Designing a minibinder against a Xanthomonadaceae replicative DNA helicase

The target is the replicative DNA helicase from Xanthomonadaceae, possibly just one domain of it.

Target sequence: MRVPEDIHARVLELTRAIVDSYASADRKAAWELHAELREFCESTAAAGRDHPFLWETLADFTPDDRAAIELYKRALEQASLHGAATYEGSILLELAERHVTLGESALAYEYAVRADAVASGTDDLDLRRAISQFLLDNSVQDEEKPGSECNFPDAPPGPGAA

Starting binder: EDDDDGDSRDKEKIEELLELIKRLQKAYKALEEELEELEDELDDNDDDDDDEKEILKIMIEMIEAFMVFIERIIKRLKRFIKNFIDD

Nothing here is measured in the lab: every structure is computed, and every effect is judged from a model's prediction of the interface.

Round 1. One would expect the E16→Q, R76→L variant to bind the target more weakly than the starting design, our first template. In the template, E16 on helix 1 lies against target L12, while R76 on helix 2 forms salt bridges with target D60 and E94. The variant cannot be placed with confidence. Leucine cannot pair with acidic side chains, making it the likelier culprit, though the mutations are not tested separately. Both are dropped.

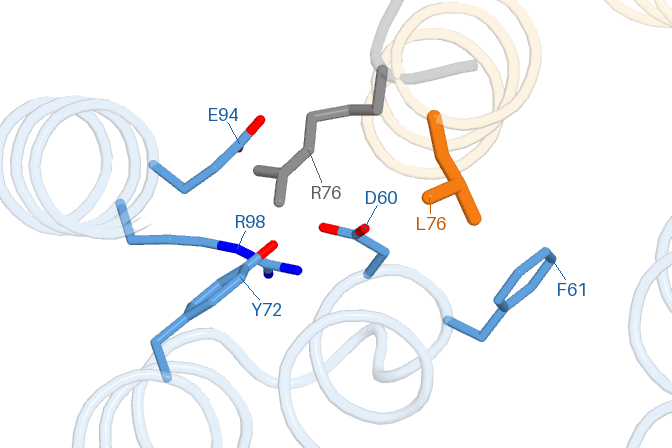
R76→L near target D60, F61 and E94, with the old side chain in gray, the new one in orange and target residues in blue. In every panel, a dashed line is a polar contact in that particular model; the discussion ignores those that don't recur across predictions.

Round 2. Introduce R9→N and E61→P, and what you get is no real shift in predicted binding. On helix 1, asparagine trades a salt bridge to target E5 for a hydrogen bond, and removes a positive charge from beside target R2. The loss and the relief may cancel. Binder position 61 makes no lasting contact as either residue. The template stays.

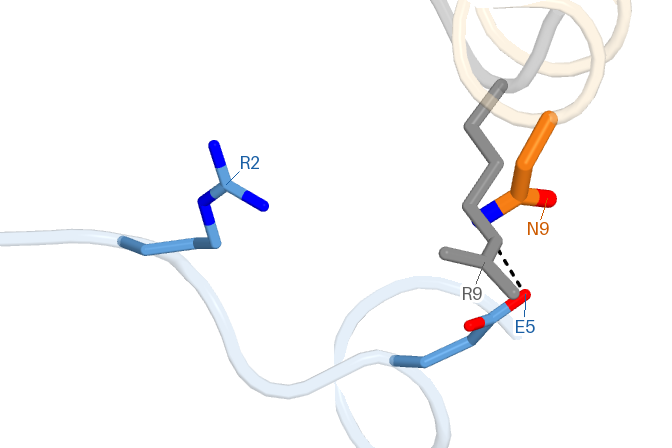
R9→N beside target R2 and E5.

Round 3. Introduced into the template, K13→F and E16→V produce essentially no net change in modelled binding. On helix 1, phenylalanine keeps the lysine's contact with target H8 and also reaches target L12, which valine touches just as the glutamate did. Meanwhile binder L20 loses target T15 and binder R76 picks up target E56. These small exchanges may balance out, and neither mutation is kept.

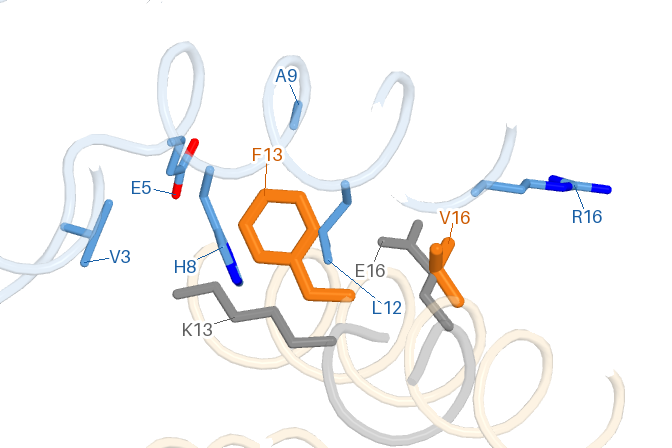
K13→F and E16→V near target H8, L12 and R16.

Round 4. One would expect the V68→I, R72→E variant to bind more weakly than the template. Binder V68 has no stable contact, whereas its helix 2 neighbor R72 rests against target R98, positive beside positive. Reversing that charge looks attractive on paper, yet the model finds no reliable placement for the variant. Target D65 is also nearby and might repel a glutamate, but the contacts do not settle the cause. The template is unchanged.

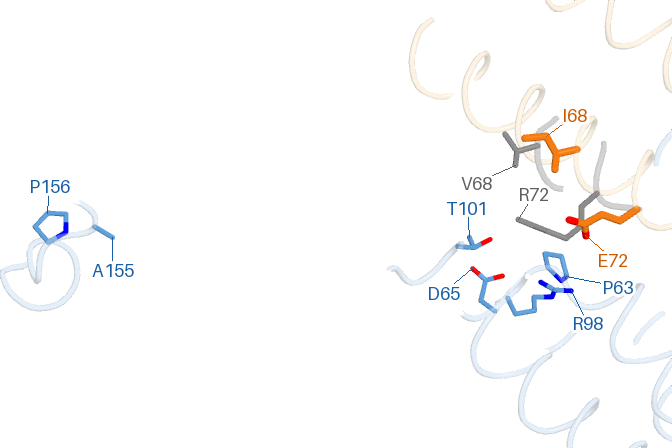
R72→E and V68→I near target P63, D65, R98 and T101.

Round 5. Make R76→K and F84→Y, and predicted binding stays about where it was. Lysine still touches target D60 but gives up the arginine's salt bridges to D60 and E94. Near the end of helix 2, tyrosine hydrogen-bonds to target H8, where phenylalanine had no regular partner. The binder also shifts, and its helix 1 loses contacts with target H8, L12 and T15. The new bond may offset these losses, but neither mutation is carried forward.

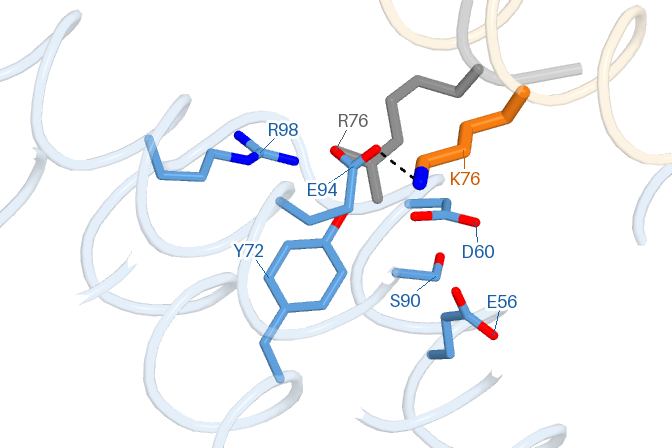
R76→K among target E56, D60, S90 and E94.

Round 6. In the template, E1→S and F84→I produce a gain in predicted binding. Binder residue 1 stays clear of the interface, and I84 only grazes target H8, so direct contacts explain little. Elsewhere, binder L17 meets target L12, binder K75 pairs with target E94, and binder R76 trades its packing against target E94 for E56. Perhaps the smaller residue at 84 lets the helices settle differently. This variant becomes the template.

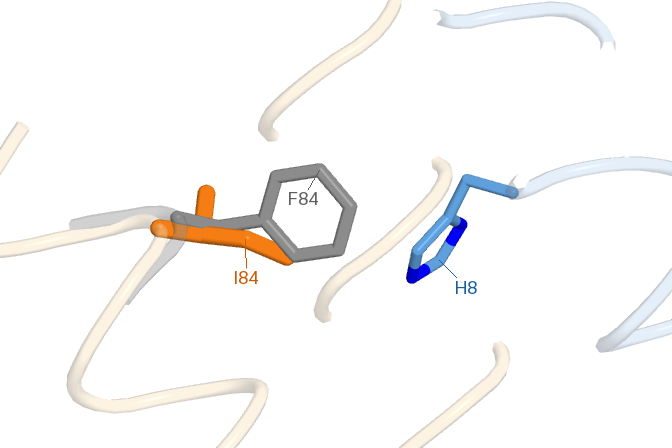
F84→I near target H8, with the old binder laid onto the new pose.

Round 7. One would expect E16→L with L20→R to weaken binding relative to the new template. On helix 1, E16 only brushes target L12 and R16, while L20 sits against target R16 and V19. The variant has no dependable modelled position. Arginine at 20 would put a charge against a nonpolar valine and next to another arginine, just as the nearby glutamate disappears, which plausibly explains the loss. Both are discarded.

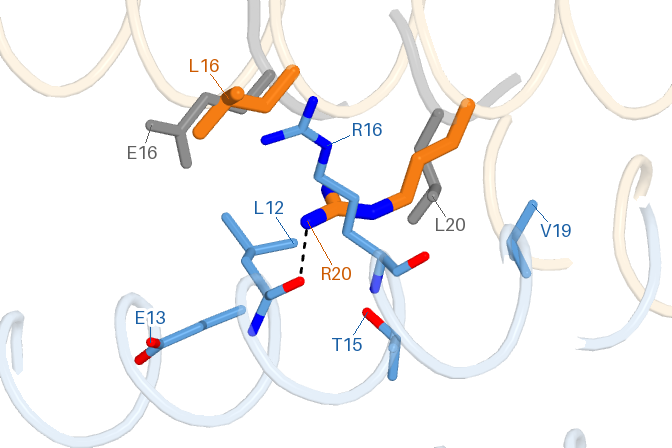
L20→R and E16→L facing target L12, T15, R16 and V19.

Round 8. Introduce F66→L and R76→E, and what you get is a steep decline in predicted binding. In the template's helix 2, F66 leans on target Y22, and R76 forms salt bridges with target E56 and D60 and a hydrogen bond with target S90. The model cannot dock the variant convincingly. Glutamate would face an acidic patch, and leucine gives up an aromatic contact, so both may contribute. The template stands.

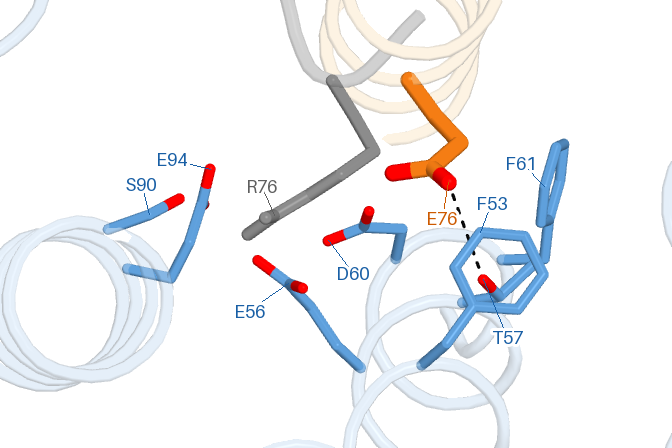
R76→E near target E56, D60, S90 and E94.

Round 9. Introduced together, I73→K and D87→S produce a large loss in computed binding. Binder I73, on helix 2, nestles against target F61, and D87 at the binder's tip touches target R2. No trustworthy complex emerges for the variant. Forcing a charged lysine against a hydrophobic ring is probably costly, although losing the acid beside R2 may matter too. Neither is kept.

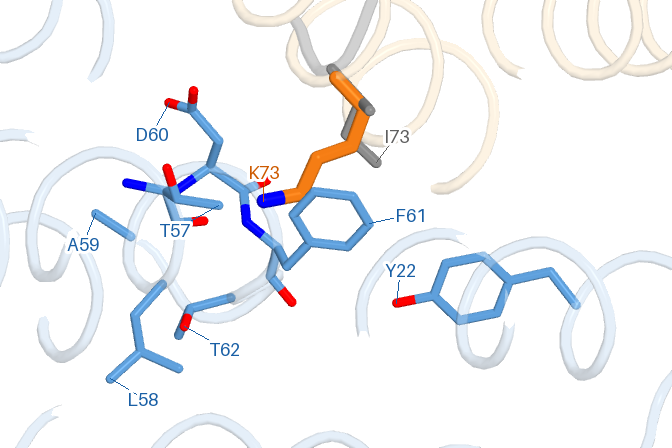
I73→K near target Y22, D60 and F61, with the variant laid onto the earlier design's pose.

Round 10. One would expect the F69→H, D86→R variant to bind more tightly than the template. On helix 2, histidine keeps the phenylalanine's packing against target Y22, F61 and P63, and adds hydrogen bonds to Y22 and the backbone of target D60. A small polar ring seems to suit this partly polar site. R86 only skims target D123, but it replaces a negative charge near an acidic loop and may share the credit. Both enter the template.

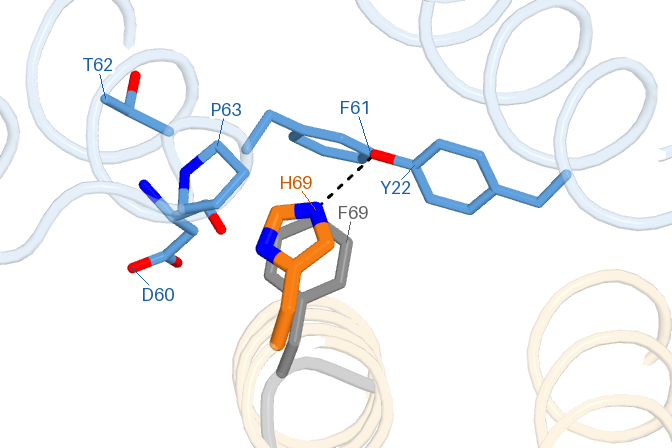
F69→H among target Y22, D60, F61 and P63.

Round 11. Make H69→Y and R76→K, and the prediction is a decline in binding. Tyrosine retains the ring contacts and the hydrogen bond to target Y22, while its backbone partner moves from target D60 to F61. Lysine pairs with target E56, D60 and now E94, and binder R86 gains a salt bridge to target D124. These contacts do not explain the decline; the bulkier ring or the loss of arginine's broad charged tip may be responsible. The template keeps H69 and R76.

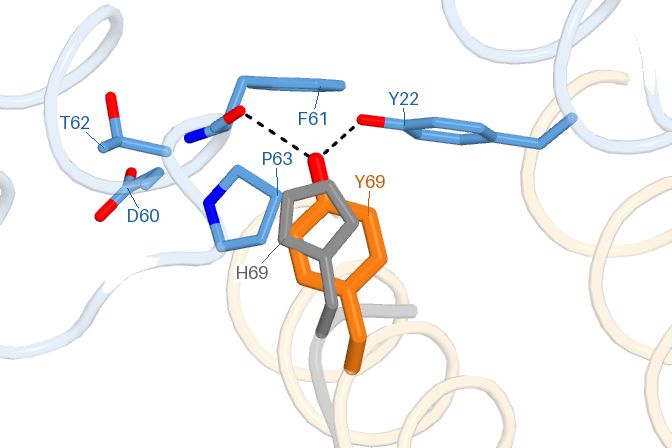
H69→Y among target Y22, D60, F61 and P63.

Round 12. Introduced into the template, R72→Y and F80→V produce a large loss in predicted binding. Beforehand, binder R72 lies along target R98 and binder F80 rests on target F53; afterward, the binder's placement is uncertain. Valine is probably too short to replace the ring-to-ring contact. As in round 4, removing R72 accompanies a loss, though again alongside another mutation. Both are dropped.

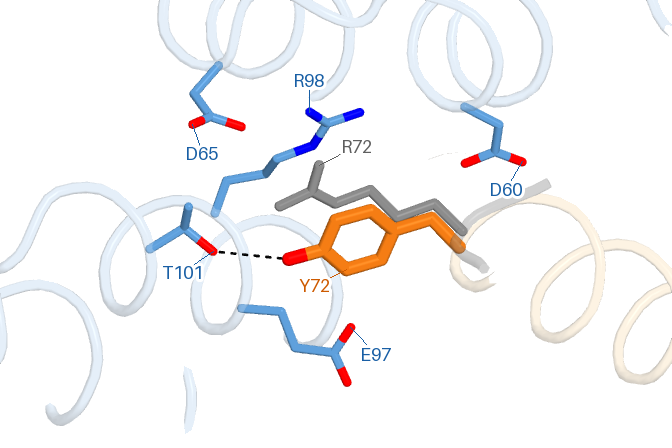
R72→Y near target D65, E97, R98 and T101.

Round 13. One would expect the L24→F, R76→L variant to bind much more weakly than the template. L24 on helix 1 touches target V19, and R76 pairs with target E56 and D60. The model gives the variant no settled position. Phenylalanine may crowd V19, but R76→L also appears in the loss of round 1, pointing to a need for positive charge there. The template is retained.

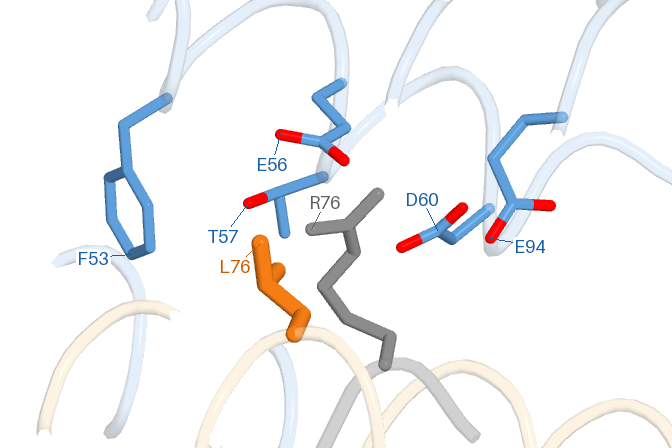
R76→L near target F53, E56, D60 and E94.

Round 14. Introduce K13→R and L17→Y, and what you get is a large improvement in predicted binding. Arginine keeps the lysine's contact with target H8 and adds a salt bridge to target E5. A helical turn along, tyrosine preserves the leucine's packing against target L12 and hydrogen-bonds to H8. Each adds a polar interaction while keeping the old packing, which likely anchors helix 1 more firmly. The pair joins the template.

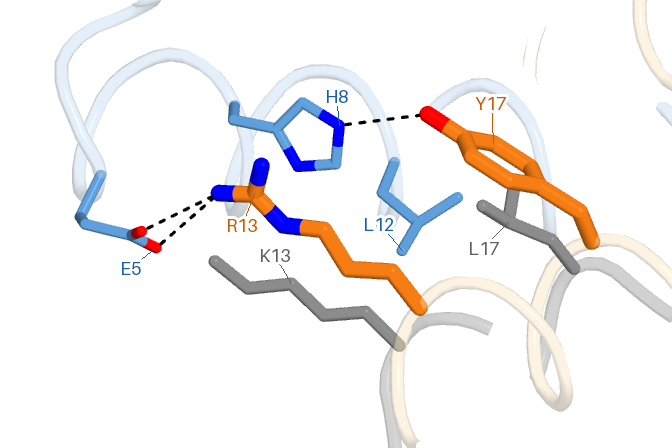
K13→R and L17→Y beside target E5, H8 and L12.

Round 15. In this template, R13→F and I73→L produce a gain in modelled binding. Phenylalanine surrenders the salt bridge to target E5 but spreads across target E5, H8, A9 and L12. Leucine keeps target F61 and also touches D60, while binder H69 and R72 lose their packing against target T62 and R98, respectively. Since F13 brought no net gain in round 3, its value may depend on neighbors such as binder Y17, or L73 may supply the benefit. Both are carried forward.

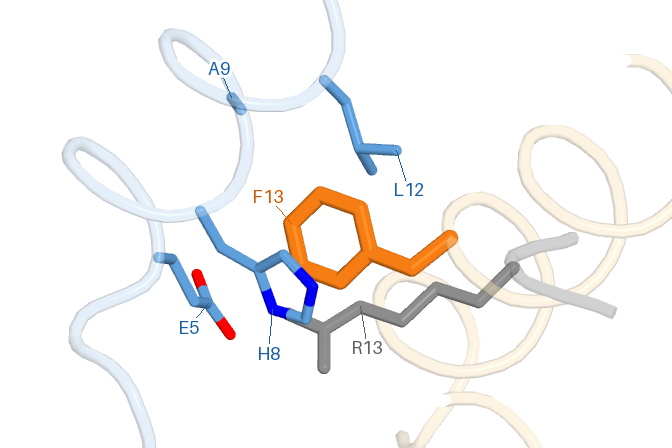
R13→F against target E5, H8, A9 and L12.

Round 16. One would expect the E12→R, R76→K variant to bind more weakly than the template. Binder position 12, previously without a steady partner, gains a salt bridge to target E5, and lysine keeps the arginine's pairings with target E56, D60 and E94. Farther along helix 2, however, R79 loses its salt bridge to target D124 and F80 its contact with target E56. Lysine may hold this helix in a subtly different position, though R12 cannot be excluded as the cause. Neither is kept.

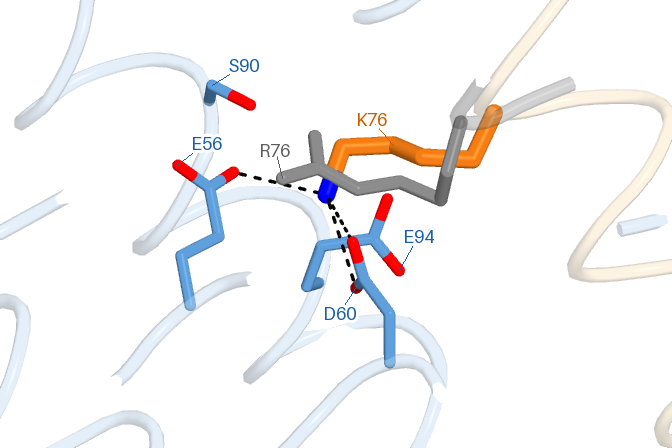
R76→K among target E56, D60, S90 and E94.

The best design is the template from round 15, carrying E1→S, K13→F, L17→Y, F69→H, I73→L, F84→I and D86→R. Its interface is modelled with confidence, and it is predicted to bind far better than the starting binder.

Final binder: SDDDDGDSRDKEFIEEYLELIKRLQKAYKALEEELEELEDELDDNDDDDDDEKEILKIMIEMIEAFMVHIERLIKRLKRFIKNIIRD

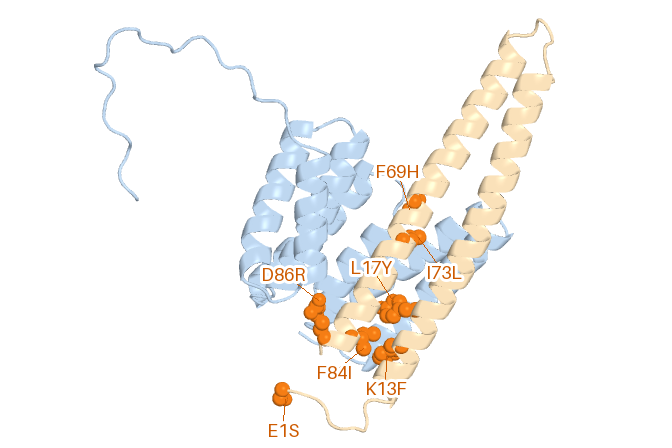
The whole final complex, with the target in pale blue, the binder in pale orange and side chains that differ from the start as orange spheres.

What does this target want? Since mutations came in pairs, each preference is an inference. On binder helix 1, the predictions favor aromatic F13 and Y17 over target H8 and L12, with the tyrosine hydrogen-bonding to H8, and leucines at 20 and 24 against target V19. Around them, binder R9, E16 and R23 pair with target E5, R16 and D20, respectively.

On helix 2, they favor histidine at 69 for packing and hydrogen bonding to target Y22, an aliphatic residue at 73 against target F61, and phenylalanines at 66 and 80 against target Y22 and F53. Position 76 calls for arginine facing target E56, D60 and E94; variants with lysine at best break even. Binder R72, despite neighboring target R98, pairs with target D65 and hydrogen-bonds to T101 in the final model. Basic residues at 79, 82 and 86 complement target D124 and D126, while binder D10 and D87 pair with target R2.

The predictions argue against leucine or glutamate at binder position 76, positive charges at the nonpolar positions 20 and 73, replacing R72, and shrinking F66 or F80. They favor polar interactions added on top of existing packing, although an extra salt bridge does not guarantee a gain.